User: The target is a MIP18 family-like domain-containing protein from Campylobacterota: MSKDPREVTPEESEKRLIEELQKIYDPEIPVDIYNLGLIYDVKCEKDPVSKLNKCKVVMTLTSATCSMSEVLVDLVRTIPSRIEDHSIEEVDVELVFDPPWDQSKMSDEAKLQLGLL

The starting binder is a nanobody, numbered sequentially along the chain: QLQLVESGGGLVQAGGSLRLSCTASGSANWMGWFRQGPGKEREFVAVIIVADGITYYVDSVKGRFTISRDNAKNTLYLQMNSLKSEDTAVYYCAAWKYVGRSGTEYWGKGTRVTVSS

Co-folded model of the target and the binder:
Amino acid sequence: MSKDPREVTPEESEKRLIEELQKIYDPEIPVDIYNLGLIYDVKCEKDPVSKLNKCKVVMTLTSATCSMSEVLVDLVRTIPSRIEDHSIEEVDVELVFDPPWDQSKMSDEAKLQLGLL
Amino acid sequence: QLQLVESGGGLVQAGGSLRLSCTASGSANWMGWFRQGPGKEREFVAVIIVADGITYYVDSVKGRFTISRDNAKNTLYLQMNSLKSEDTAVYYCAAWKYVGRSGTEYWGKGTRVTVSS
Repeated sequence: MSKDPREVTPEESEKRLIEELQKIYDPEIPVDIYNLGLIYDVKCEKDPVSKLNKCKVVMTLTSATCSMSEVLVDLVRTIPSRIEDHSIEEVDVELVFDPPWDQSKMSDEAKLQLGLL
Repeated sequence: QLQLVESGGGLVQAGGSLRLSCTASGSANWMGWFRQGPGKEREFVAVIIVADGITYYVDSVKGRFTISRDNAKNTLYLQMNSLKSEDTAVYYCAAWKYVGRSGTEYWGKGTRVTVSS
């Protein structure tokens, strides 16, 4: 049974967004961008007018000069168009390079997958 | 080692159509199109994530361009409709392939598209 998208809490949207981020893989390192440690923050708030959630993702890249940087940012920004329940109205992406990414930001699962443990 | 060969470029009148092809010498995880117009930096046009079939486009081509792939032939296509003079560029096929535990970026030599008014 479908749920009214206006009843989805900000916390539920944050969890769903993290699930969707885990589906986006880095083209240079075969790990999803969430387990790779590229996502520094995920925060959603219910919009008082629409009653849908608006979210902000703070993220980085493994390199500032990556040719796919624009694509990765846009893949994150467009997550709402790929979620059928429509509870997330907007994802705003803030691309940052401070602190810079390094391998210590990977999850233990990702490090094991890459043979770094 | 993955080789990418573009074809299908040419001279076309504004409002017309062209179909670009890119034949890859093997499989890839991501494939896409970038373009470089006169005096401009190379910019993203469209990408397909081969495993999922997820496509993404830069806003300026949405509704006019369609990326697709023939998996059996390792061939990527870009159908370009309603062409505008600002679409004039060298179009590059790009691919990202995981080899072992790292991703490698490959580029074709490009095919020129000229849109005349």

Where does it sit?

Advisor: It covers a target loop around Pro27 and Glu28 and a helix bearing Met68, Val71, Asp74 and Leu75. The structures are predictions, and every effect on binding comes from calculation rather than measurement.

User: What does G103V do in the binder?

Advisor: G103V is computed to be strongly unfavorable. Gly103 makes a backbone-to-backbone hydrogen bond with target Glu28, whereas the valine variant cannot be placed reliably. A branched side chain may obstruct that close approach.

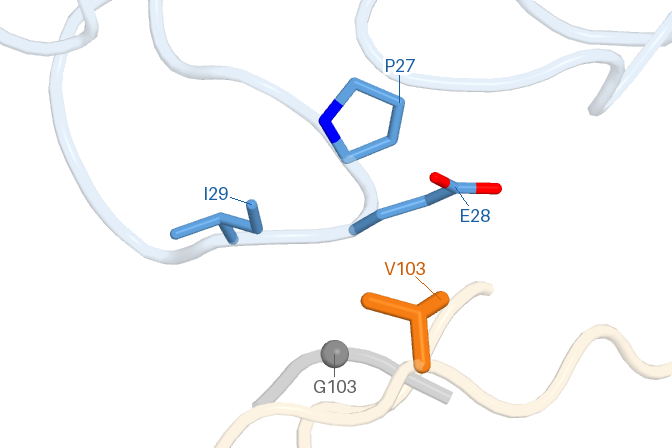
G103V near target Pro27, Glu28 and Ile29, with the old side chain gray, the new one orange and target residues blue. Only one of the repeated predictions is pictured each time, with dashes for its possible hydrogen bonds; the text counts only contacts that most of the models share.

User: And R101G+E105K?

Advisor: R101G+E105K comes out far behind in the prediction. Binder Arg101 hydrogen-bonds to the target's Gln113 backbone and rests against Leu114, while binder Glu105 bonds to target Ser67 and lies near the like-charged Glu28. The variant has no dependable pose, and neither change can be blamed alone.

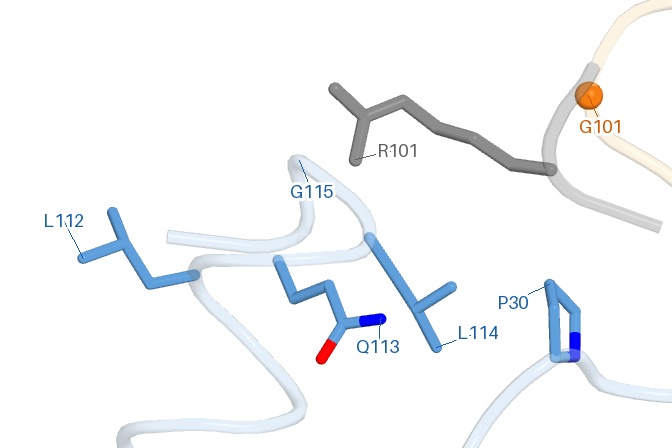
R101G, overlaid on the earlier pose, near target Pro30, Gln113 and Leu114.

User: What about Y98N?

Advisor: Y98N ranks lower, so the start remains the incumbent. Tyr98 bonds to the target's Asp26 backbone and lies against Pro27 and Pro30. With asparagine the binding mode is uncertain, perhaps because that packing disappears without compensation.

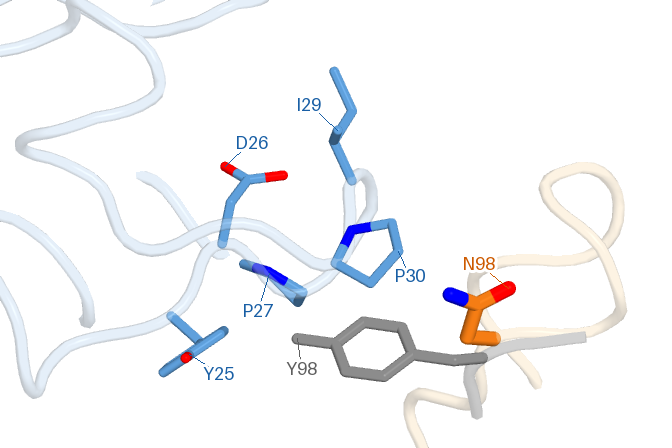
Y98N, overlaid on the earlier pose, near target Asp26, Pro27 and Pro30.

User: How does D52N+S102K fare?

Advisor: With D52N+S102K the modelled interaction gets stronger, making this the incumbent. Asp52 has no stable contact, but Asn52, whose amide can donate a hydrogen bond, bonds to the target's Lys23 backbone. Position 102 only grazes the target either way.

The pose also shifts. Binder Trp30 gains a bond to the target's Tyr25 backbone and packing against Val71 and Leu72. Binder Arg101 loses its hydrogen bond, and Glu105 no longer sits near target Glu28. This variant alone cannot divide the credit between its changes.

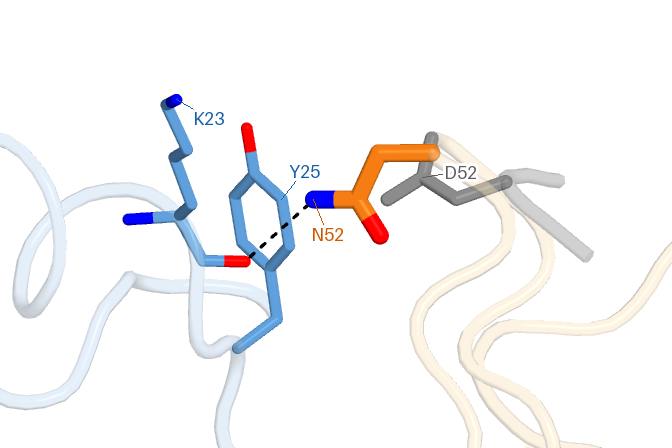
D52N beside target Lys23 and Tyr25.

User: What happens with Y56K?

Advisor: Y56K is predicted to be deleterious. Tyr56 hydrogen-bonds to target Asp74 and packs against it, Leu75 and Thr78. Lysine forms a salt bridge with Asp74 and touches Val71, but loses Leu75 and Thr78. The charge pair and new contacts elsewhere apparently do not repay the lost packing.

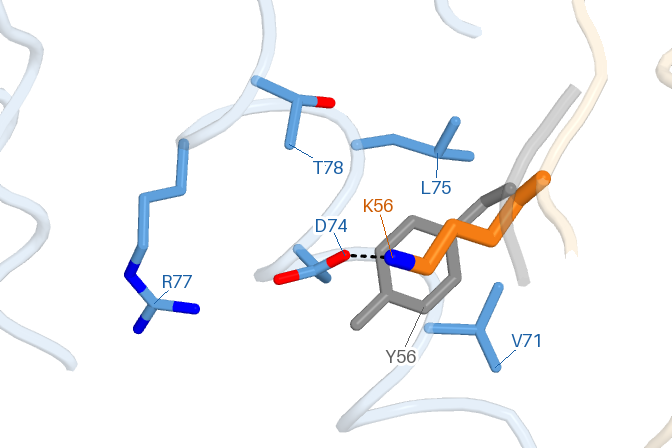
Y56K beside target Val71, Asp74, Leu75 and Thr78.

User: And Y98G?

Advisor: Y98G ranks higher and is carried forward. In the shifted pose, Tyr98 lies against target Glu28, Ile29, Pro30 and Leu114. Glycine instead makes a backbone-to-backbone bond with Glu28, while binder Asn29 gains packing against target Pro27 and Pro30. Removing the ring may let the backbone settle closer.

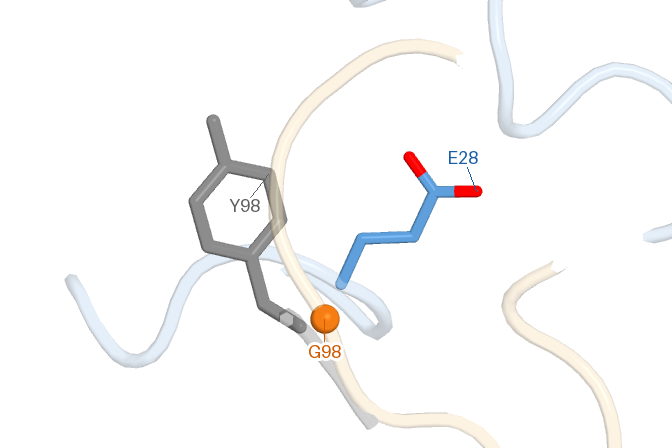
Y98G near target Glu28, with the old binder overlaid on the new pose.

User: What does Y56L do?

Advisor: Y56L is computed to be favorable and joins the incumbent. Both side chains contact target Val71, Asp74 and Leu75, but leucine gives up the Asp74 hydrogen bond. Together with the lysine result, this suggests that nonpolar fit matters more here than polar pairing.

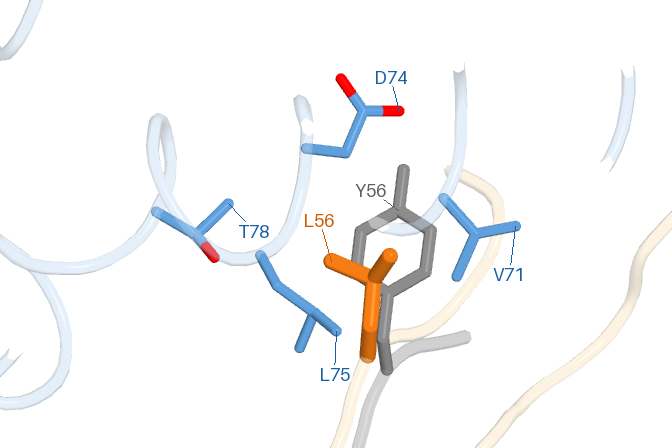
Y56L beside target Val71, Asp74, Leu75 and Thr78.

User: How about W96D?

Advisor: With W96D the modelled interaction gets much weaker. Trp96 rests against target Pro27 and Met68, and no reliable pose emerges with aspartate. A small, charged group is probably a poor match for that nonpolar patch.

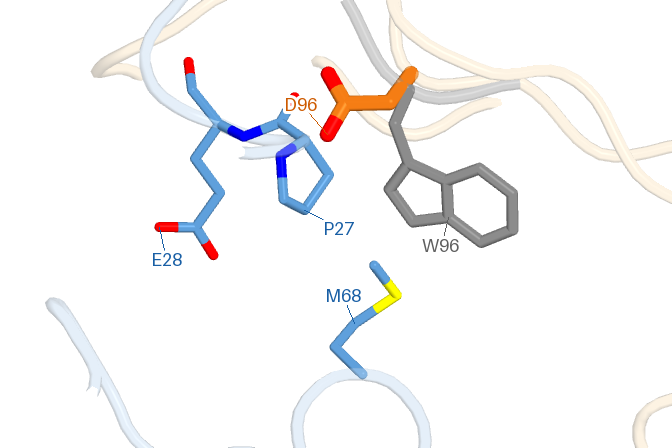
W96D, overlaid on the earlier pose, near target Pro27, Glu28 and Met68.

User: And G100A?

Advisor: G100A is predicted to be neutral, so glycine stays. Gly100 only brushes target Pro30, and alanine makes no lasting contact, consistent with a peripheral position.

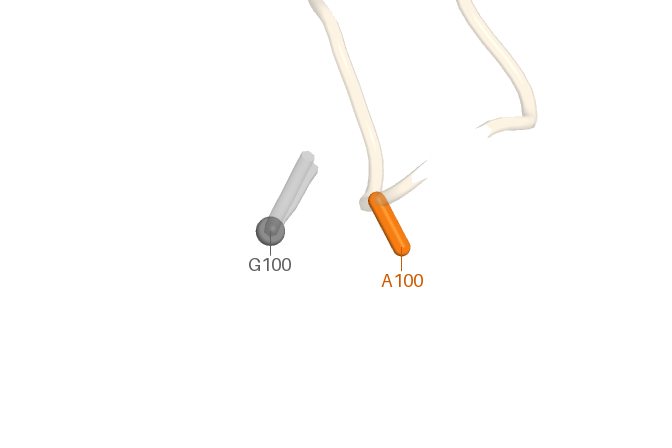
G100A, with no target residue close enough to draw.

User: What about K97M+G98K?

Advisor: K97M+G98K ranks about level and is not kept. Lys97 skims target Pro27, and methionine skims Pro27 and Glu28. In the incumbent's model, Gly98 now touches the target loop only lightly, while lysine packs against target Pro30. Glycine therefore seems not to be essential at 98.

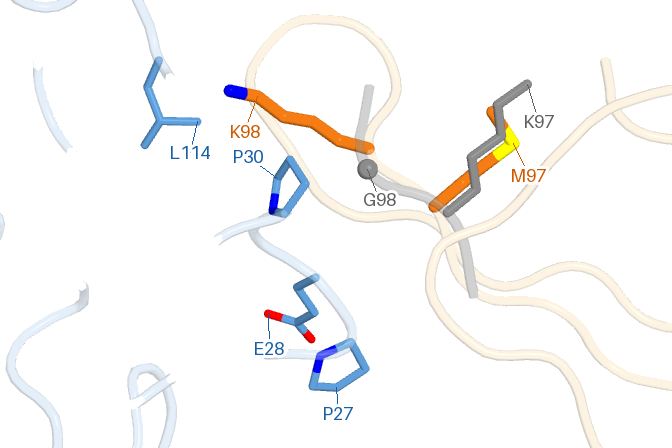
K97M+G98K near target Pro27, Glu28, Pro30 and Leu114.

User: How does I49L compare?

Advisor: I49L comes out roughly even in the prediction, leaving the incumbent in place. Isoleucine contacts target Ile24 and Tyr25, whereas leucine contacts Ile24 and Leu75, apparently an equal trade of hydrophobic packing.

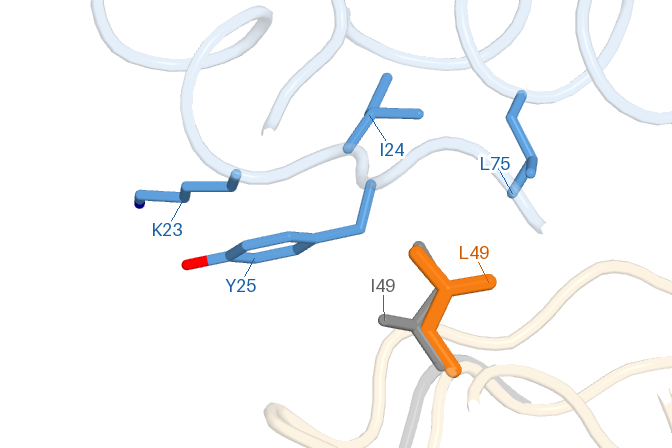
I49L among target Ile24, Tyr25 and Leu75.

User: And W30L?

Advisor: W30L is predicted to be strongly deleterious. Trp30 bonds to the target's Tyr25 backbone and nestles among Pro27, Met68, Val71, Leu72 and Leu75. The leucine variant has no trustworthy pose, plausibly because leucine lacks both the reach and the hydrogen-bond donor.

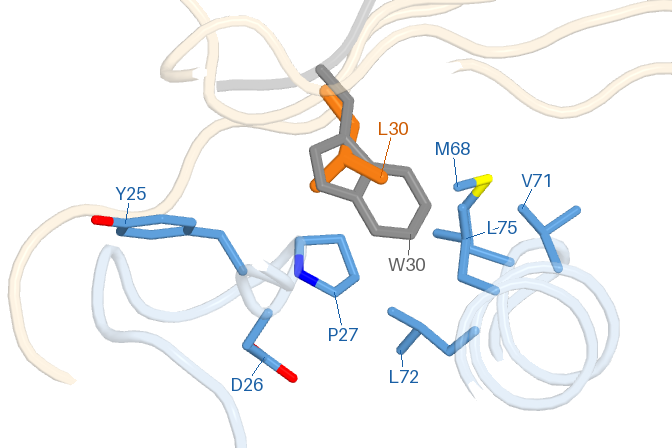
W30L among target Tyr25, Pro27, Met68, Val71, Leu72 and Leu75.

User: What does N52D do?

Advisor: N52D ranks far lower. The bond to the target's Lys23 backbone gives way to a glancing contact, and binder Ile49 loses target Tyr25. Aspartate probably fails because it cannot donate to a backbone carbonyl. With binder Lys102 retained, this variant isolates the value of Asn52.

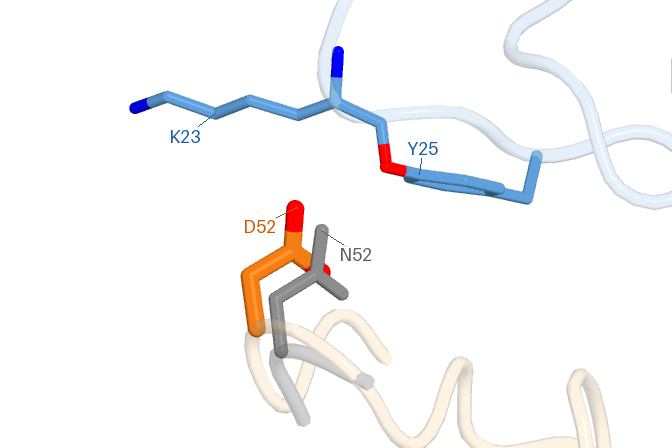
N52D beside target Lys23 and Tyr25.

User: How about A51G?

Advisor: A51G comes out behind in the prediction. Alanine's methyl group sits against target Tyr25. Glycine holds no steady contact, and binder Ile49 also loses that tyrosine, suggesting that the methyl supports a shared patch.

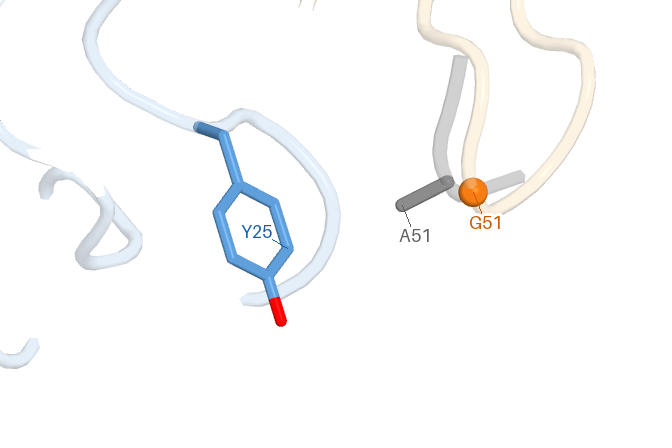
A51G beside target Tyr25.

User: What happens with W30Y?

Advisor: W30Y leaves the modelled interaction about unchanged, so tryptophan stays. Tyrosine keeps the bond to the target's Tyr25 backbone and the packing with Pro27, Met68 and Leu75, while trading Val71 and Leu72 for Tyr25. Given the leucine result, an aromatic ring with a donor seems to be what counts.

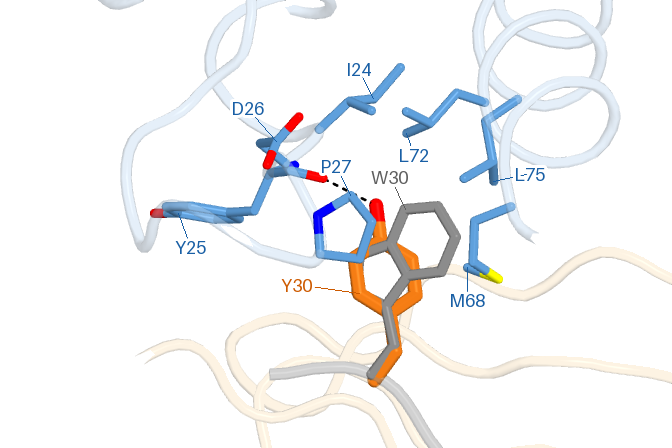
W30Y among target Tyr25, Pro27, Met68 and Leu75.

User: And R101S?

Advisor: R101S is predicted to be neutral and is not adopted. Arg101 now only grazes target Ile29 and Gln103, and serine still brushes Gln103, so there appears to be little to lose.

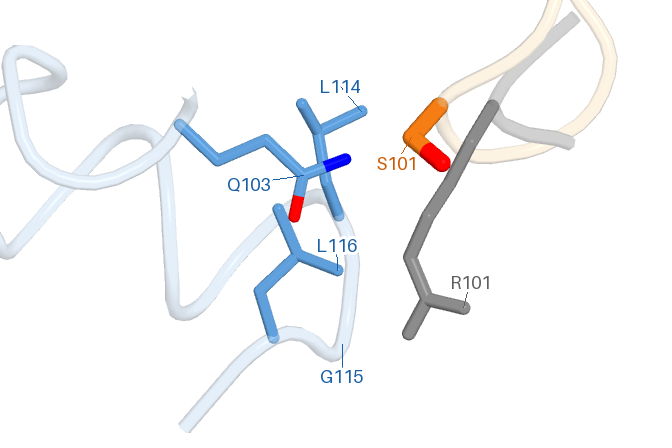
R101S near target Gln103 and Leu114.

User: What about G103W?

Advisor: G103W is computed to be highly unfavorable. Tryptophan packs against target Glu28 and hydrogen-bonds to it, but glycine's backbone-to-backbone bond is gone. As with valine, added bulk probably keeps the main chains apart.

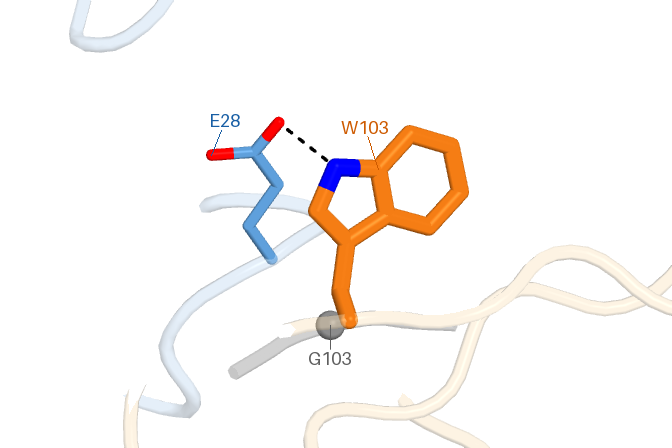
G103W beside target Glu28.

User: Which design ranks highest overall?

Advisor: The incumbent, carrying D52N+Y56L+Y98G+S102K, which comes out far ahead of the start and has a confidently predicted interface: QLQLVESGGGLVQAGGSLRLSCTASGSANWMGWFRQGPGKEREFVAVIIVANGITLYVDSVKGRFTISRDNAKNTLYLQMNSLKSEDTAVYYCAAWKGVGRKGTEYWGKGTRVTVSS

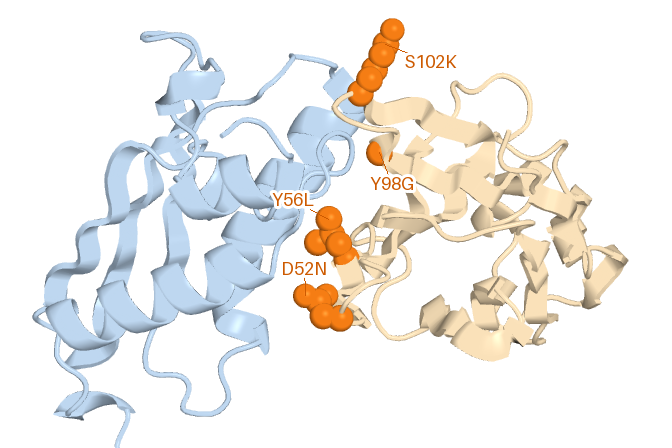
The final complex, with the target pale blue, the binder pale orange and side chains that differ from the start as orange spheres.

User: What does this target want from a binder?

Advisor: The predictions favor aromatic residues bridging target Pro27 and Met68: tryptophan at binder position 96, and tryptophan or tyrosine at 30, which also bonds to the target's Tyr25 backbone. Around them they favor nonpolar packing, with Leu56 against the target helix, isoleucine or leucine at 49 against target Ile24, and Ala51 against target Tyr25.

They also favor hydrogen bonds to the target's backbone, from binder Asn52 to Lys23 and from binder Gly103 to Glu28. Binder positions 97, 100 and 101 look tolerant in the final pose, and 98 does better there as glycine than as tyrosine. The changes predicted to be worth avoiding are bulk at 103, aspartate at 52 or 96, leucine at 30, lysine at 56 and glycine at 51.